Target, a HicB family protein from Cyanophyceae (possibly a single domain of it): MIEYTVIYERGQTNWGAYVPDLPGCVSIGDTLAEVQENIKEAIALYLEVLKEDGQPIPEPSTQVGKVAVTI

Starting minibinder, 92 residues: SKEQEIKKKEILFALQYIVDSLKDGDDVMAKIAAKLLLKLIKIVKKYLGIKLSKEEIDALVKEAEEAIDKNSISEDVKKEVKEVLQEVKELQ

Co-folded model of the target and the binder:
Amino acid sequence: MIEYTVIYERGQTNWGAYVPDLPGCVSIGDTLAEVQENIKEAIALYLEVLKEDGQPIPEPSTQVGKVAVTI
Amino acid sequence: SKEQEIKKKEILFALQYIVDSLKDGDDVMAKIAAKLLLKLIKIVKKYLGIKLSKEEIDALVKEAEEAIDKNSISEDVKKEVKEVLQEVKELQ
Repeated sequence: MIEYTVIYERGQTNWGAYVPDLPGCVSIGDTLAEVQENIKEAIALYLEVLKEDGQPIPEPSTQVGKVAVTI
Repeated sequence: SKEQEIKKKEILFALQYIVDSLKDGDDVMAKIAAKLLLKLIKIVKKYLGIKLSKEEIDALVKEAEEAIDKNSISEDVKKEVKEVLQEVKELQ
């Protein structure tokens, strides 16, 4: 079991997602729930190609945080 | 509608991002990018209710093919990627 950090970006009409530790792994969806499902499938595809080519599976190394600032 | 035009632009931006990754990717990344492009176009057609025109799809595929031709990846991978790109064109 491996867990990758996913970044979700709200657009005007949809949601985008990308995976920092899997460069190029992106997806879109109309809602957050849809893009969550779609990025899961994109990750599976990404890892499948890496395995087929005998490439190492990237280790998850990204964490996200929030920093409060006064502006 | 204006909402549909914005949705189409956001979708085309995501597709272009994937096409752009073919310019600098190695063999593995080029295979991933081509398969992700096909997957995203299927998502757009099935779930998002936006129709990409034949001209828009053909333009994306043409750009992807030009990027692959200029990339230094192996000829076997170029051939595999182009087969996936042909499948993208046939989704119309």

The site spans a target loop (Q12 to N14), a strand and the loop after it (V26 to D30), and a helix (N38 to D53). Binder helix 1 meets the loops and strand, while binder helix 2 lies along the target helix and also reaches the strand. All structures and binding effects here are predicted from modelled interfaces, and none is measured.

Comment attached to I6V: seems not to matter for predicted binding. Valine, in binder helix 1, rests against target Q12 and T13 just as isoleucine does, so the extra carbon appears dispensable. The starting design remains the incumbent, the best so far and the parent of the next mutant.

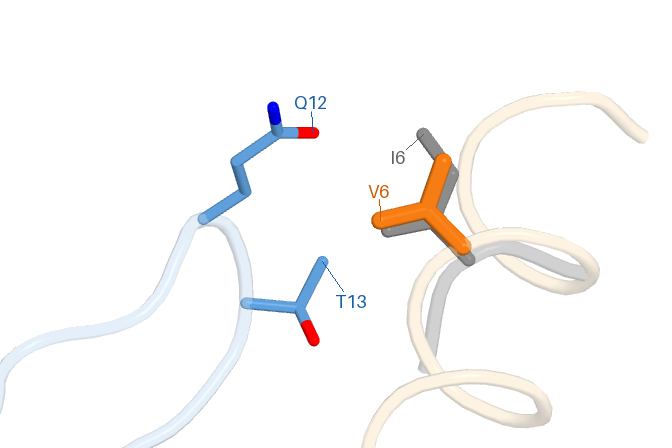
I6V beside target Q12 and T13, with the old side chain gray, the new one orange and target residues blue. These views use one predicted model apiece and draw its polar contacts as dashes; the text counts only contacts that most of the models share.

As a variant of the incumbent, I6Q with V44F is predicted to be a far weaker binder. Binder I6 lies against target Q12 and T13, and V44, in helix 2, only grazes target I28. The mutant cannot be placed reliably on the target. Phenylalanine may be too bulky here, but neither replacement is isolated.

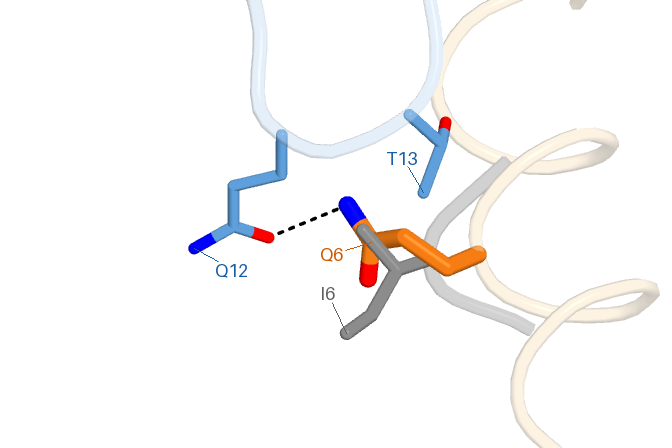
I6Q with target Q12 and T13.

If we introduce L40F, we expect looser binding. The ring, in helix 2, keeps leucine's contacts with target S27 and I28. However, binder E10 loses its hydrogen bond to the target T13 backbone and its packing against N14, and binder L48 leaves target I28. The larger side chain may nudge the binder out of register.

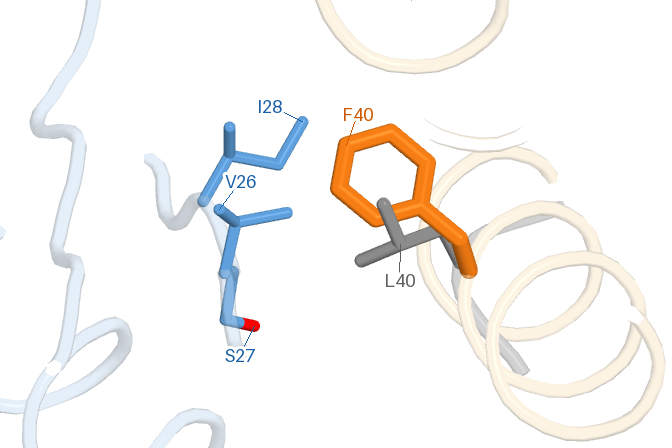
L40F with target V26, S27 and I28.

Comment on E3N: no apparent effect on modelled binding. Binder E3, early in helix 1, only brushes target T13, and asparagine finds no lasting partner, so there is probably little to lose. Binder E10 adds a contact with target Q12.

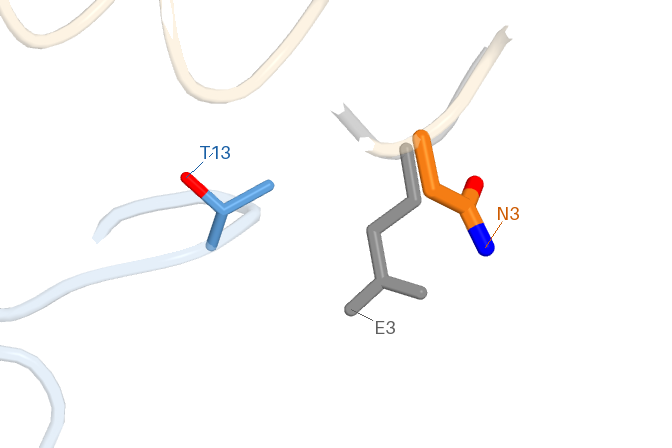
E3N with target T13.

Relative to the incumbent, I6L with E10S is a weaker predicted binder. Binder E10 hydrogen-bonds to the backbone of target Q12 and T13 and to the side chains of T13 and N14. Serine keeps only the N14 bond, and leucine at 6 scarcely reaches the loop. Serine looks too short for this network, though either replacement could contribute.

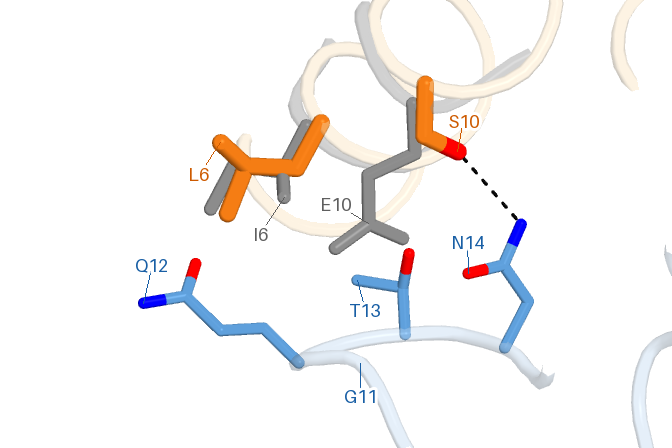
I6L and E10S with target G11 to N14.

If we introduce I32T and L36M, the prediction is much looser binding. In helix 2, binder I32 nestles against target Y46, V49 and L50, and binder L36 against target A42 and L45. The mutant has no dependable bound arrangement. A polar hydroxyl on this hydrophobic patch is a plausible cause, but threonine is not tested alone.

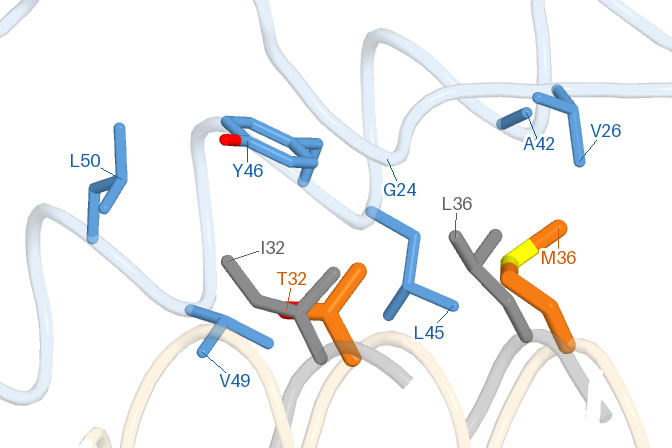
I32T and L36M with target A42, L45, Y46, V49 and L50.

Comment attached to I32Y with K35Y: seems to hurt predicted binding badly. Binder I32 occupies the hydrophobic patch and K35 leans on target L45, whereas the mutant settles into no convincing position. Two large rings on neighbouring turns may crowd the target helix.

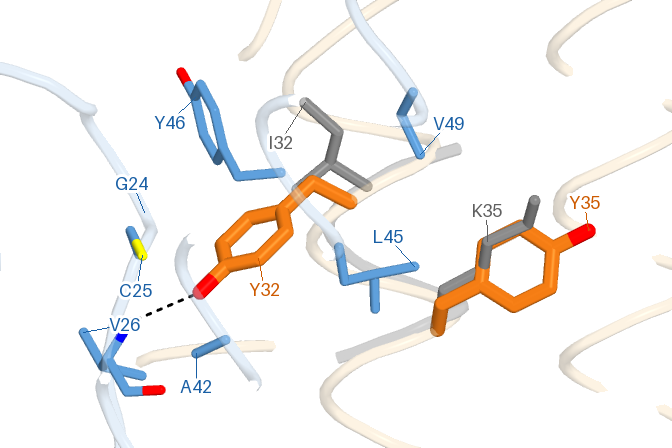
I32Y and K35Y with target V26, A42, L45, Y46 and V49.

As a variant of the incumbent, K39H is predicted to be a far stronger binder. Lysine, in helix 2, forms a salt bridge with target E41. Histidine gives that up but lies against both E41 and L45. Binder Y17 also gains target G24, while binder L36 loses L45. A compact ring may fit this part of the helix better than a flexible charged chain, whose salt bridge must compete with water. This mutant becomes the incumbent.

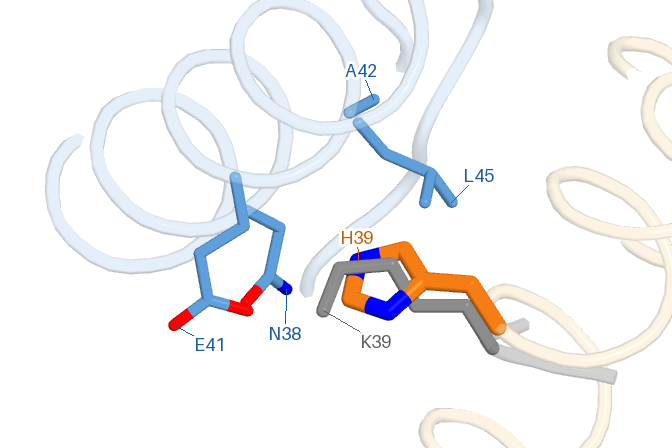
K39H with target N38, E41, A42 and L45.

If we introduce I11V and H39T, we expect much looser binding. Valine, in helix 1, retains isoleucine's contact with target I28. Threonine touches target E41 but not L45, which returns to binder L36, and binder Y17 loses target G24. This reverses the packing changes that came with histidine, pointing to position 39, although I11V cannot be excluded.

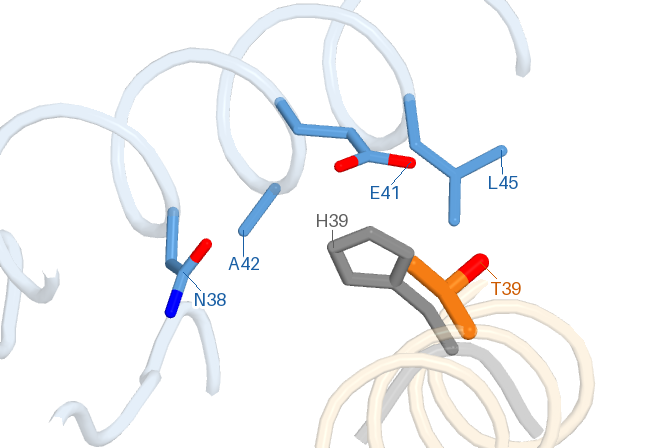
H39T with target N38, E41, A42 and L45.

Comment on I6E with E56D: seems to help predicted binding. Glutamate at 6 keeps target Q12 and releases T13, while position 56, in helix 3, has no stable target contact before or after. Binder E3, A14 and Y17 gain target T13, V26 and Y18, respectively. Binder I11 and L48 leave target I28, and binder E10 loses its bond to the T13 backbone. Helix 1 may be reseating, but the contacts do not show which replacement helps. Both pass into the new incumbent.

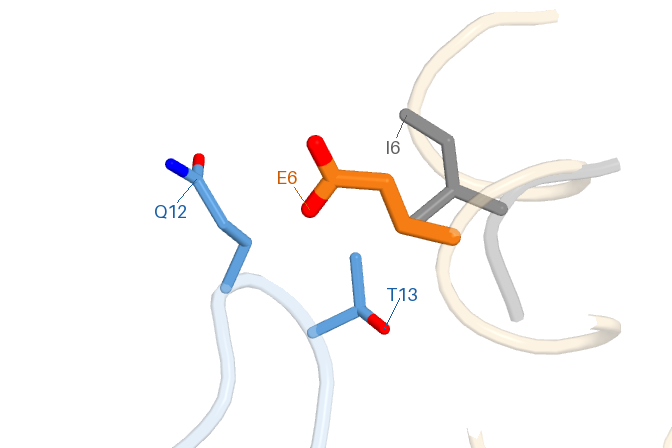
I6E with target Q12 and T13.

Set against this incumbent, I32V is about equally effective as a predicted binder. Valine holds target Y46 and V49 but falls short of L50. Binder M29 picks up Y46, and binder Y47 hydrogen-bonds to target D30. A smaller branched hydrophobic residue apparently suffices, but the incumbent keeps I32.

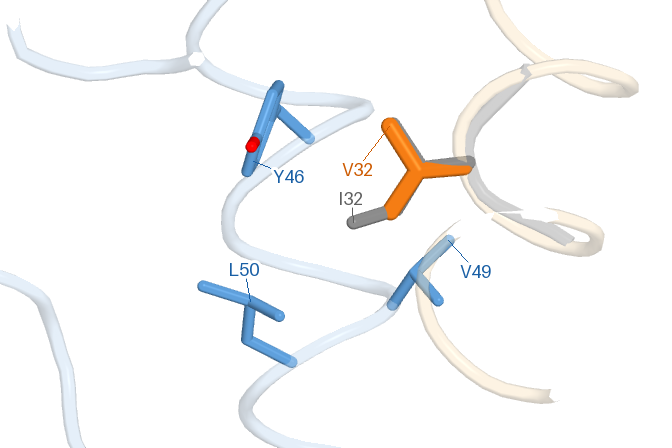
I32V with target Y46, V49 and L50.

If we introduce K31H, computed binding holds steady. Both side chains, in helix 2, lie against target V49, and the salt bridge to D53 becomes a hydrogen bond. Binder V28 loses D53, and binder H39 trades hydrogen bonds with target S27 and the N38 backbone for one with E41. These exchanges may roughly cancel, and K31 stays.

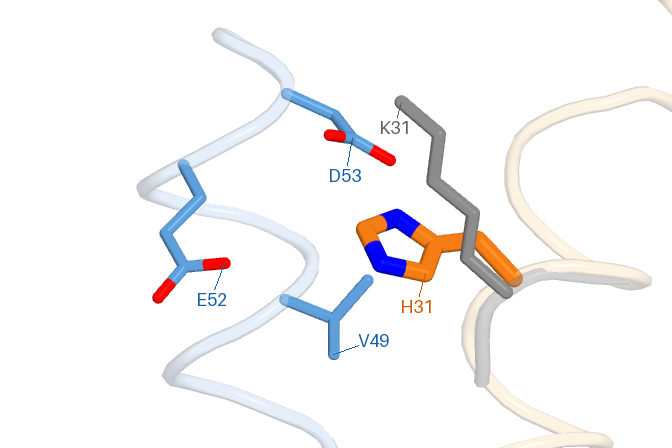
K31H with target V49, E52 and D53.

Comment attached to E3L: seems neutral for predicted binding. Leucine touches target T13 as glutamate now does, suggesting that this peripheral contact needs no charge. The incumbent is unchanged.

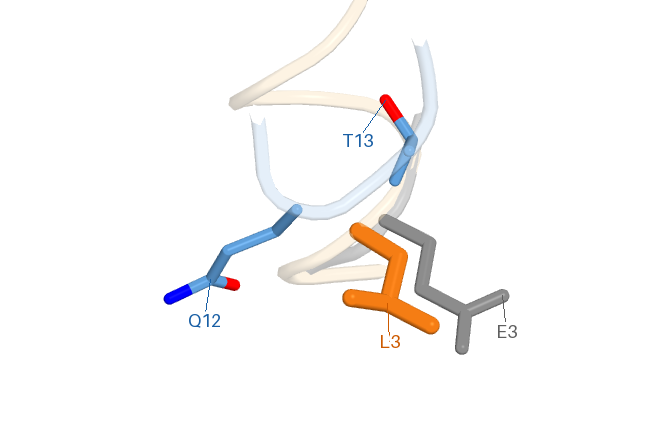
E3L with target Q12 and T13.

As a variant of the incumbent, I32Y with L36E is predicted to bind far more weakly. Binder I32 and L36 cover target A42, Y46, V49 and L50, and the mutant yields no trustworthy complex. Crowding by tyrosine and burial of a carboxylate are both plausible causes.

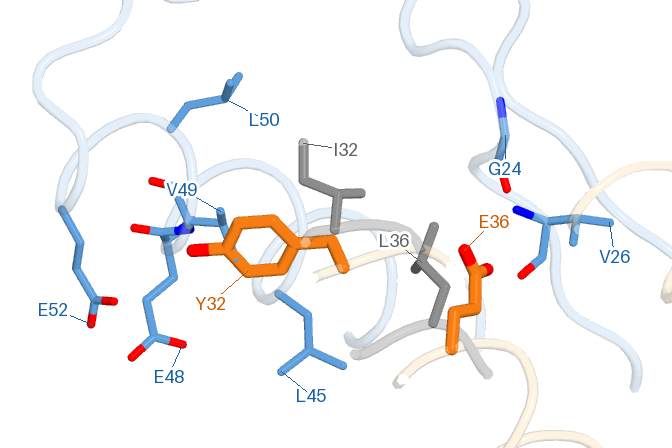
I32Y and L36E, laid onto the earlier design's pose, with target V26, L45, V49 and L50.

If we introduce L36M alone, we expect much the same binding. Leucine touches target A42, while methionine also reaches C25, L45 and Y46, and binder H39 gains A42. The contacts do not explain why wider packing brings no gain. L36 stays, and this tolerance suggests that I32T was the main liability in their earlier pairing, albeit on a different incumbent.

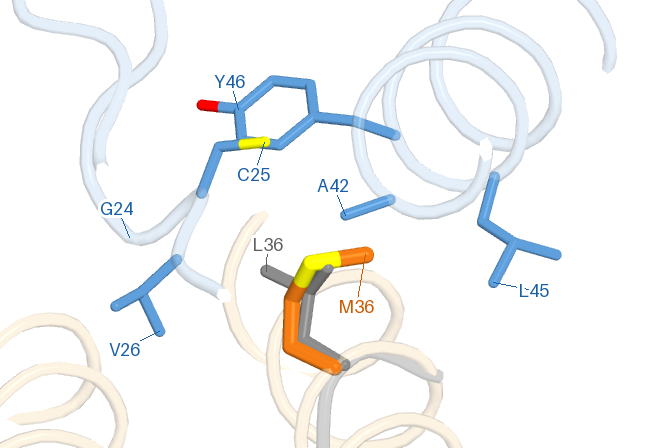
L36M with target C25, A42, L45 and Y46.

Comment on Y17W with L36N: seems to hurt predicted binding severely. Binder Y17, in helix 1, covers target Y18, G24 and V26, whereas tryptophan shifts to P23 and G24. Asparagine exchanges leucine's contact with target A42 for a hydrogen bond to the V26 backbone. Binder A14 and I18 both leave V26, and binder E10 loses its bond to target N14, though binder E6 gains bonds to Q12 and T13. Lost hydrophobic cover on V26 may outweigh the new polar contacts, and either replacement could be responsible.

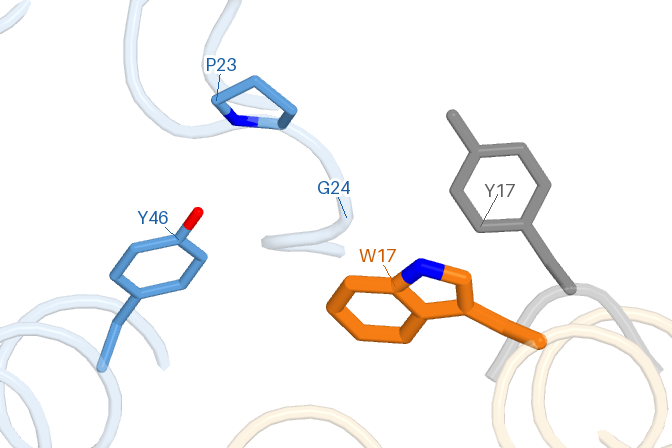
Y17W, with the old binder laid onto the new pose, beside target P23, G24 and Y46.

The best design carries I6E, K39H and E56D, and is predicted to bind far better than the start, with a confidently modelled interface: SKEQEEKKKEILFALQYIVDSLKDGDDVMAKIAAKLLLHLIKIVKKYLGIKLSKEDIDALVKEAEEAIDKNSISEDVKKEVKEVLQEVKELQ

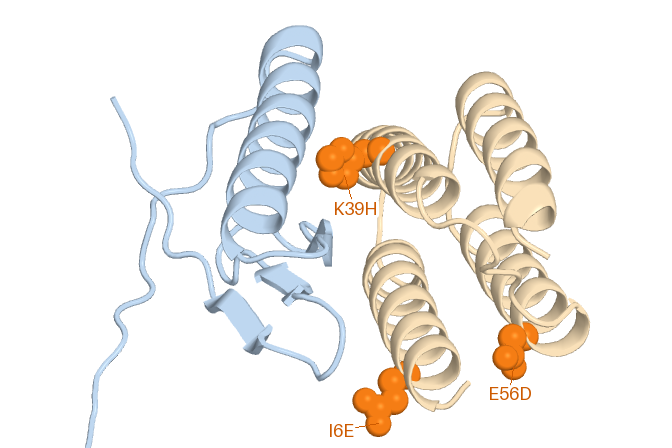
The final complex, with the target pale blue, the binder pale orange and side chains that differ from the start as orange spheres.

Along the target helix, the predictions favor moderately sized hydrophobic side chains: isoleucine or valine at binder position 32, against target Y46 and V49, and leucine or methionine at 36, against target A42. Histidine at 39 is the clearest single gain. In the final model it lies against target N38 and L45 and hydrogen-bonds to S27 and the N38 backbone. At binder position 31, either lysine or histidine can partner target D53.

Across the strand and loops, the favored design keeps binder A14, Y17 and I18 over target V26, leucine rather than phenylalanine at 40 against target I28, and glutamate at 10 reaching target N14. Binder position 3 is permissive, and glutamate at 6 is supported only together with E56D. The predictions argue against polar or aromatic residues at 32, polar or charged ones at 36, threonine at 39 and added ring bulk at 17, 35 or 44, though each of these warnings rests on paired replacements.